# Recognition of an O-acetyl-ADP-ribose deacetylase by a helical minibinder

A loop-borne tryptophan, offering both a broad aromatic face and a hydrogen-bond donor, marked this site on an O-acetyl-ADP-ribose deacetylase from Planctomycetota. Around it lay a helix and loops bearing serines and further aromatic rings.

Target sequence: MQINIQVGDVLEVAADVLISTANPWLNLSGGVNGAILSAVGPPIQEELHAHLRSQGISSVPAGTVVQSSSGNLPFDCILHAVAIDPFYDSTVDLVRHTVVTALELAIKAGATTISTPTLATGYGPMSIADFGTAVAPLASESRFDGLSLTIVVRSEEHRSELSEAISVAQTQT

Starting minibinder, 77 residues: ENYGIEQLRENADFYEEAYEIYSDEDYVELLIPQMEARIEVAEAYGKKKKNLSEEQREELEEVIEYAEELLERLKSQ

Every structure and effect on binding described here was predicted computationally, not measured. At each step a script edited the incumbent, the best design so far, and the edits were carried forward only if they improved on it.

## 1. p.Tyr3Leu/p.Phe14Met

Variant p.Tyr3Leu/p.Phe14Met was predicted to be a compromised binder. In the binder's first helix, Leu3 kept the tyrosine's contact with target Tyr123 but lost Tyr88. Met14 still met target Asn27 and Ser29 but gave up Leu28, Gln45 and His49. The rings probably covered these surfaces better, although the loss could not be assigned to either edit.

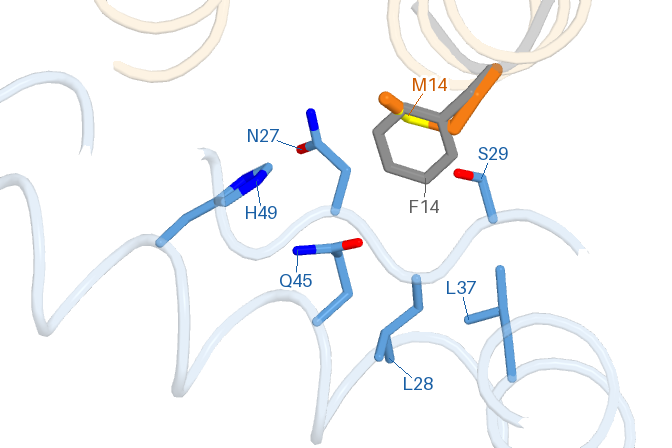
The p.Phe14Met site, with the old side chain in gray, the new in orange, and target Asn27, Leu28, Ser29, Leu37, Gln45 and His49 in blue. Only one of the repeated predictions is pictured each time, with dashes for its possible hydrogen bonds; the text counts only contacts that most of the models share.

## 2. p.Tyr15Val/p.Glu29Lys

The modelled grip of p.Tyr15Val/p.Glu29Lys was no tighter or looser than before. Valine could not make the hydrogen bond from binder Tyr15 to target Asn27, but binder Asn11, a turn away, gained one to that residue, perhaps compensating. Position 29, in the second helix, had no stable partner with either charge.

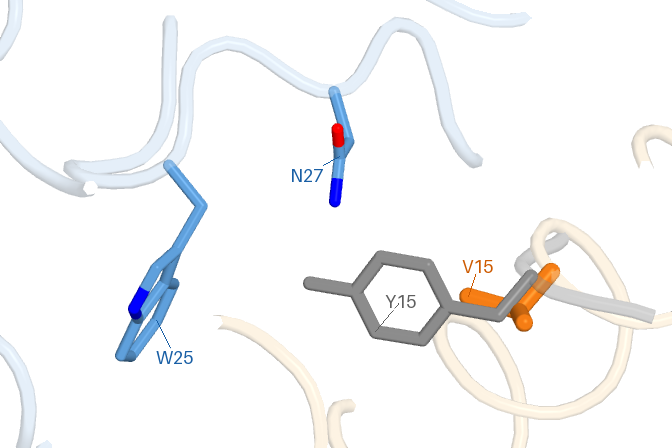
The p.Tyr15Val site with target Trp25 and Asn27.

## 3. p.Leu30Pro

For p.Leu30Pro, the prediction was unfavorable. Leu30, in the binder's second helix, had rested against target His49, Leu52 and Arg53, and the variant could not be placed reliably. Proline lacks both leucine's reach and a backbone amide hydrogen, so it may have disturbed packing and helix together.

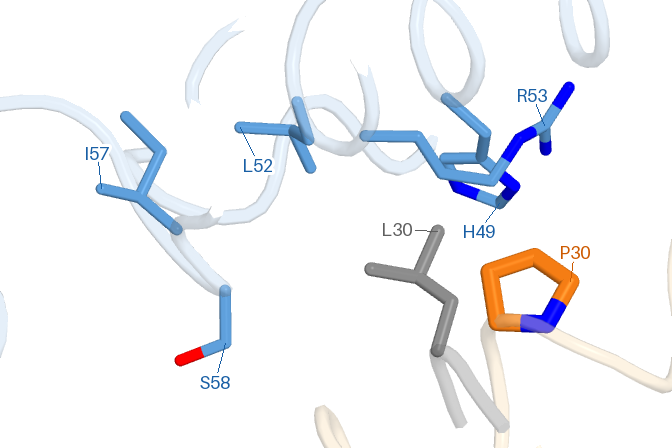
The p.Leu30Pro site with target His49, Leu52, Arg53, Ile57 and Ser58.

## 4. p.Asp26Glu/p.Arg38Leu/p.Lys48Tyr

With p.Asp26Glu/p.Arg38Leu/p.Lys48Tyr, computed target engagement was reduced relative to the incumbent. Along the second helix, Glu26 lost the aspartate's salt bridge to target Arg53, Leu38 stayed against target Trp25, and Tyr48 leaned on target Phe87. Despite gains elsewhere, binder Leu30 left target Leu52, and binder Gln34 lost its hydrogen bond to the Trp25 backbone. The helix may have shifted, but no single edit could be blamed.

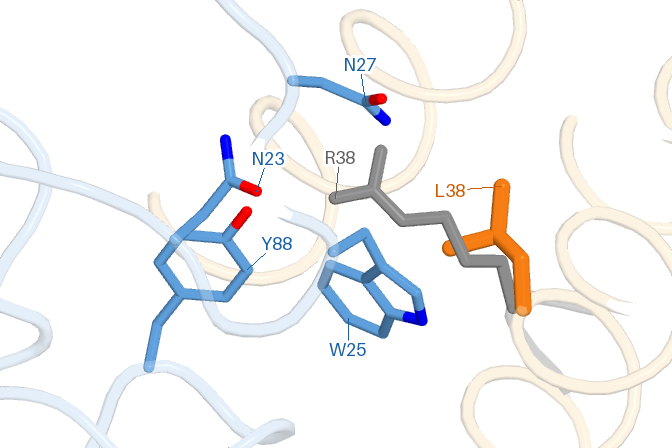
The p.Arg38Leu site with target Asn23, Trp25, Asn27 and Tyr88.

## 5. p.Tyr22Phe/p.Ala37Gly

Variant p.Tyr22Phe/p.Ala37Gly was modelled as equivalent to the incumbent. In the binder's loop, the ring at position 22 kept target Glu46 and exchanged Pro42 for His49. Gly37, in the second helix, surrendered only a glancing contact with target Trp25. Removing the hydroxyl and methyl together seemed to cost little.

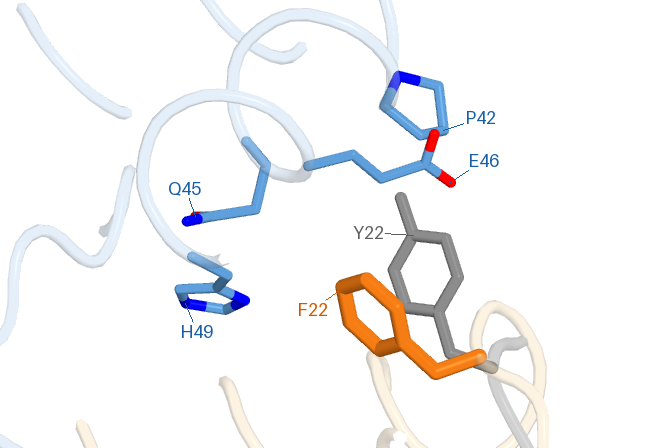
The p.Tyr22Phe site with target Pro42, Gln45, Glu46 and His49.

## 6. p.Tyr45Lys

The predicted grip of p.Tyr45Lys was about the same as before. Binder Tyr45, late in the second helix, had grazed target Phe87, whereas lysine hydrogen-bonded to that residue's backbone. Restraining and desolvating a flexible, charged side chain may have offset the new bond.

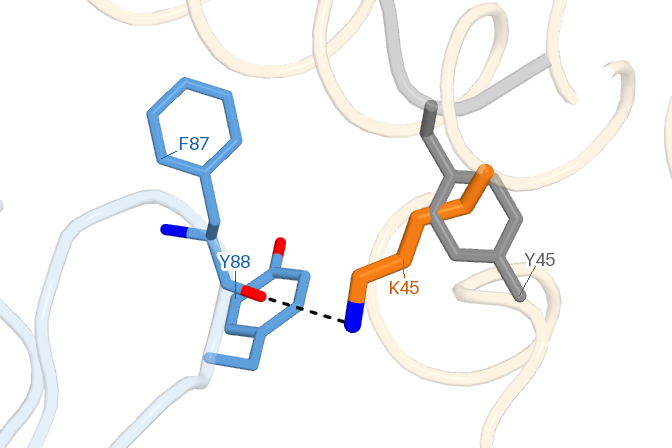
The p.Tyr45Lys site with target Phe87 and Tyr88.

## 7. p.Gln34Lys

For p.Gln34Lys, the prediction was strongly unfavorable. From the middle of the second helix, Gln34 had nestled against target Trp25 and Ser58, hydrogen-bonding to their backbones and to Asn27. The variant yielded no trustworthy bound arrangement. An amide both donates and accepts hydrogen bonds, whereas lysine's charged tip only donates and probably could not satisfy this network.

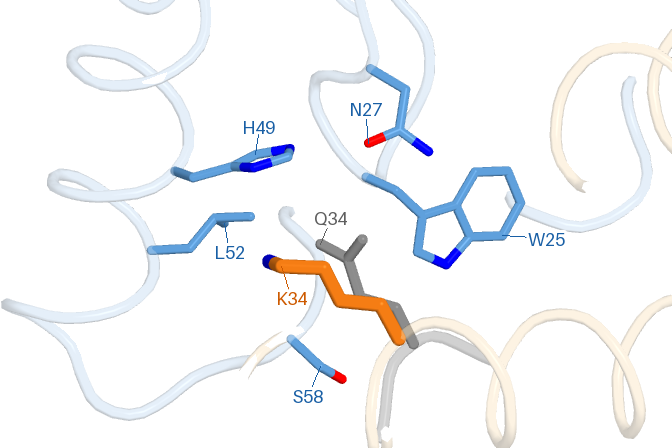
The p.Gln34Lys site with target Trp25, Asn27, His49, Leu52 and Ser58.

## 8. p.Ala37Glu

With p.Ala37Glu, computed engagement improved, and the variant replaced the starting design as incumbent. Where alanine had merely brushed target Trp25, glutamate hydrogen-bonded to Trp25, Ser58 and Ser59. Its longer reach and carboxylate plausibly suited the donors of these loops, one helical turn from binder Gln34. Farther away, binder Tyr3 gained target Gly124 and Pro125, and binder Lys49 formed a salt bridge with target Asp89.

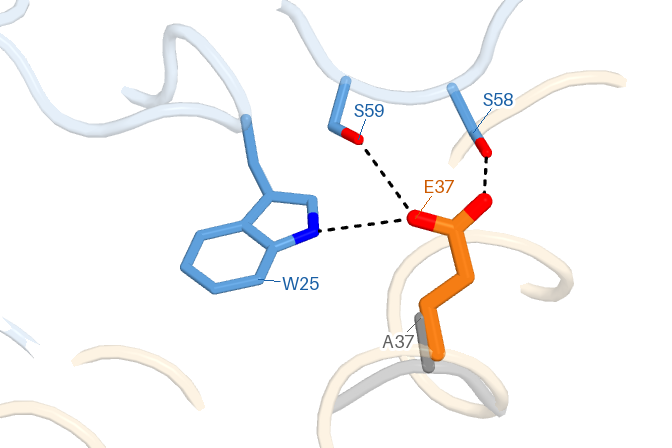
The p.Ala37Glu site with target Trp25, Ser58 and Ser59.

## 9. p.Pro33Phe

Variant p.Pro33Phe was predicted to bind much like the incumbent. At this second-helix position, both residues only skimmed target Ser58, so the large ring apparently found no surface to bury. Losses elsewhere, including the new salt bridge to target Asp89, brought no evident net penalty.

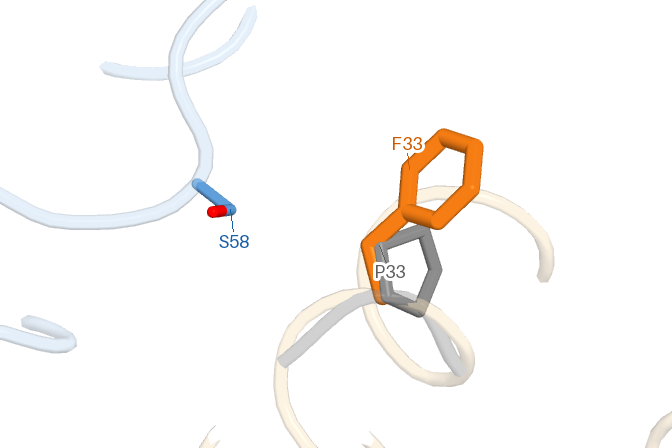
The p.Pro33Phe site with target Ser58.

## 10. p.Gly4Val

The modelled grip of p.Gly4Val was tighter than before, and the edit was kept. Glycine had lightly touched target Tyr88, and valine was just as marginal against Phe87 and Tyr88, while some contacts elsewhere lapsed. The contacts did not explain the gain. Replacing a flexible glycine may have steadied the start of the first helix.

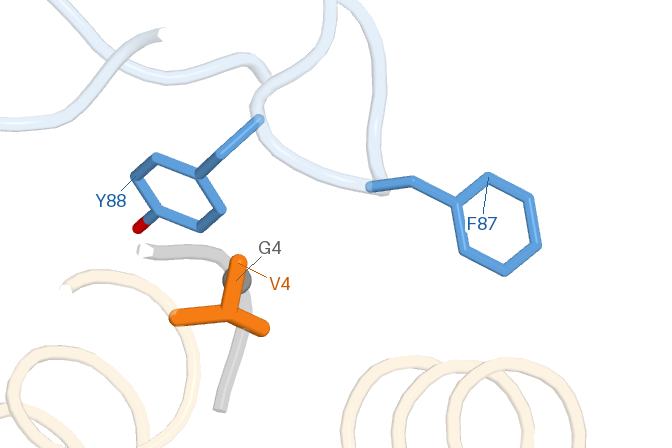
The p.Gly4Val site with target Phe87 and Tyr88.

## 11. p.Tyr3Met/p.Asp26Trp/p.Ala44Val

For p.Tyr3Met/p.Asp26Trp/p.Ala44Val, the prediction was neutral. Binder Met3 stayed against target Tyr88 and Tyr123 but lost Gly124 and a hydrogen bond to the Tyr88 backbone. Trp26 spread across target Glu46, His49, Ala50 and Arg53, where aspartate had by now only grazed Arg53. Val44, like alanine, met target Phe87. Gains and losses may have cancelled.

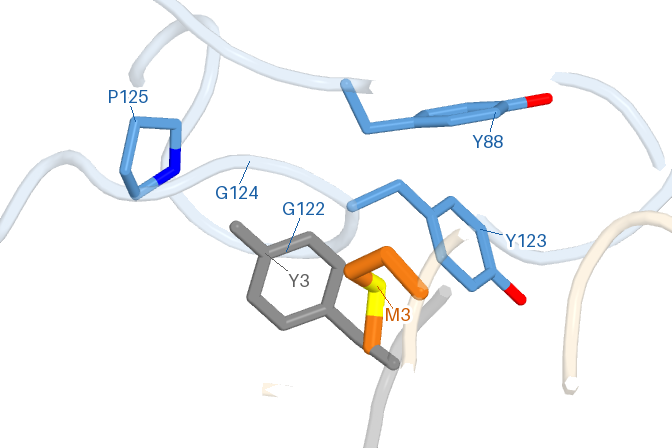
The p.Tyr3Met site with target Tyr88, Gly122, Tyr123, Gly124 and Pro125.

## 12. p.Gln7Ile/p.Asn11His

With p.Gln7Ile/p.Asn11His, computed engagement was comparable to the incumbent's. In the first helix, Ile7 lost glutamine's hydrogen bond to target Tyr88 but remained against Tyr88 and Tyr123. His11 reproduced asparagine's hydrogen bonds to target Ser29 and Tyr88, suggesting that either polar group could serve.

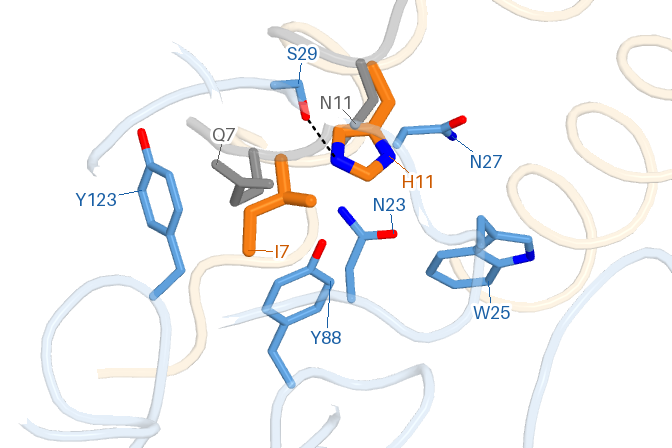
The p.Gln7Ile/p.Asn11His sites with target Asn23, Trp25, Asn27, Ser29, Tyr88 and Tyr123.

## 13. p.Asp26Val/p.Arg38Gln/p.Tyr45Trp

Variant p.Asp26Val/p.Arg38Gln/p.Tyr45Trp behaved in the prediction as an equivalent binder. Gln38 kept arginine's contact with target Trp25 but not its hydrogen bond to Tyr88. Trp45 replaced tyrosine against target Phe87. Val26 settled against target Arg53, which also gained a salt bridge with binder Glu29, possibly balancing the lost bond.

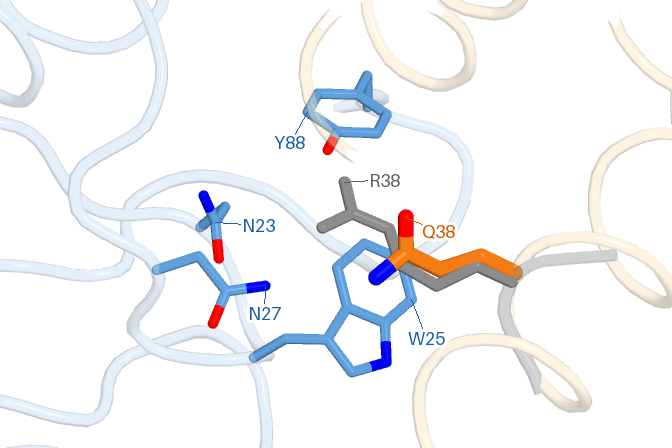
The p.Arg38Gln site with target Asn23, Trp25, Asn27 and Tyr88.

## 14. p.Gln7Arg/p.Lys48Arg

The expected grip of p.Gln7Arg/p.Lys48Arg was neither tighter nor looser. Arg7 lay against target Tyr88 and Tyr123 without glutamine's hydrogen bond, and binder Glu10 lost its own bond to Tyr123. Arg48 reached target Phe87, where lysine had made no lasting contact. One edit could have masked the other.

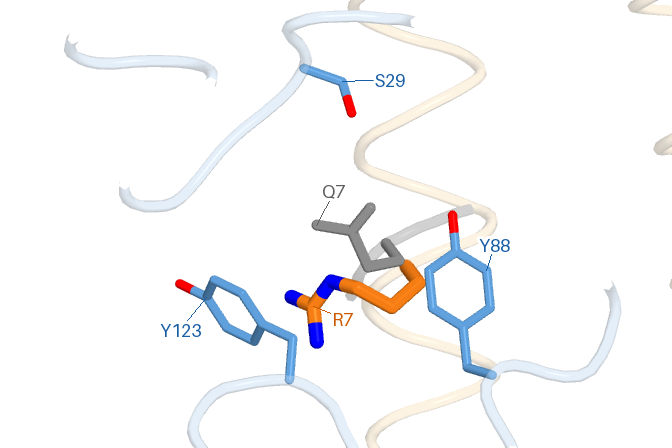
The p.Gln7Arg site with target Ser29, Tyr88 and Tyr123.

## 15. p.Tyr27Ser/p.Lys48Arg

For p.Tyr27Ser/p.Lys48Arg, the prediction was favorable, and both second-helix edits entered the incumbent. Tyr27 had no stable target partner at this stage, and serine only brushed target Arg53. Arg48 again met target Phe87, now adding a salt bridge to Asp89. Guanidinium suits a ring with a neighboring carboxylate, but the same edit had brought no net gain alongside p.Gln7Arg, so credit belonged to the pair.

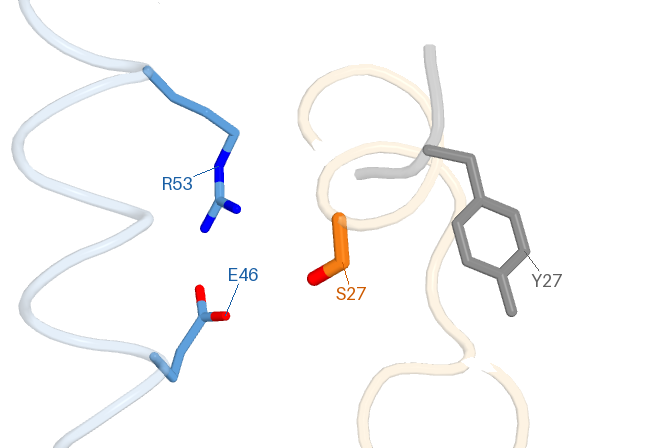
The p.Tyr27Ser site with target Glu46 and Arg53, the old binder overlaid on the new pose.

## 16. p.Leu8Phe/p.Tyr22Phe/p.Pro33Ala

With p.Leu8Phe/p.Tyr22Phe/p.Pro33Ala, computed engagement improved, and all three edits were retained. Position 8, in the first helix, made no persistent target contact before or after. Phe22 kept target Pro42 and added Gln45, while Ala33 touched target Ser58 more lightly than proline had. Better internal packing or a more regular helix may have helped. However, p.Tyr22Phe had been part of a neutral variant in step 5, and replacing the proline with phenylalanine had been neutral in step 9, so the cause remained unresolved.

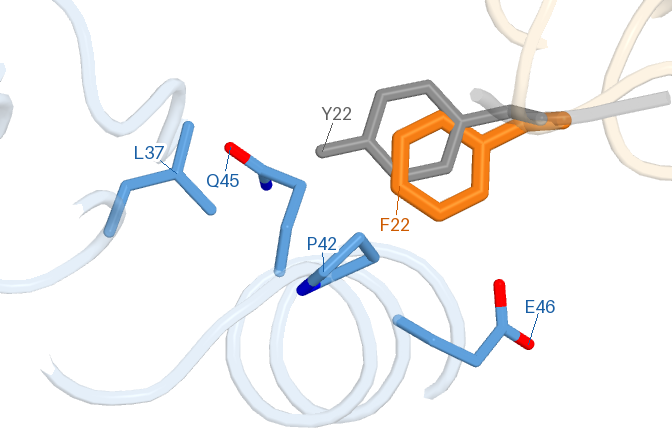
The p.Tyr22Phe site with target Leu37, Pro42, Gln45 and Glu46.

## The best design and the preferences of the site

Step 16 gave the best design, predicted to bind far better than the start. It carried p.Gly4Val/p.Leu8Phe/p.Tyr22Phe/p.Tyr27Ser/p.Pro33Ala/p.Ala37Glu/p.Lys48Arg, and its interface was modelled with confidence.

Final sequence: ENYVIEQFRENADFYEEAYEIFSDEDSVELLIAQMEERIEVAEAYGKRKKNLSEEQREELEEVIEYAEELLERLKSQ

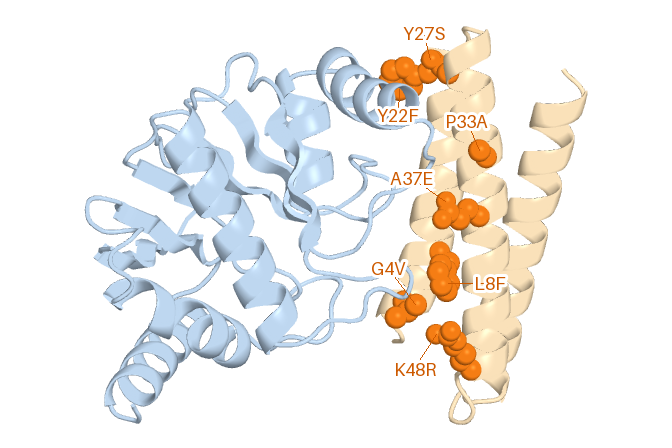
The whole final complex, with the target in pale blue, the binder in pale orange, and side chains that differ from the start as orange spheres.

The predictions favored a polar center around target Trp25: glutamine at binder position 34 for the loop backbones and Asn27, and glutamate at 37 for Trp25, Ser58 and Ser59. Nonpolar contacts flanked it, with binder Leu30 against target His49, Leu52 and Arg53, binder Phe14 over target Asn27 to Ser29, and binder Phe22 on target Pro42. Binder Tyr3 covered target Tyr88 and Tyr123, with valine preferred to glycine beside it. Binder Val41, Ala44, Tyr45 and Arg48 lined target Phe87.

Binder positions 7, 11 and 45 tolerated alternatives, and added contacts alone did not ensure a gain. The predictions disfavored lysine at 34 most strongly. They also weighed against proline at 30, the joint replacement of the rings at 3 and 14, and the combination p.Asp26Glu/p.Arg38Leu/p.Lys48Tyr.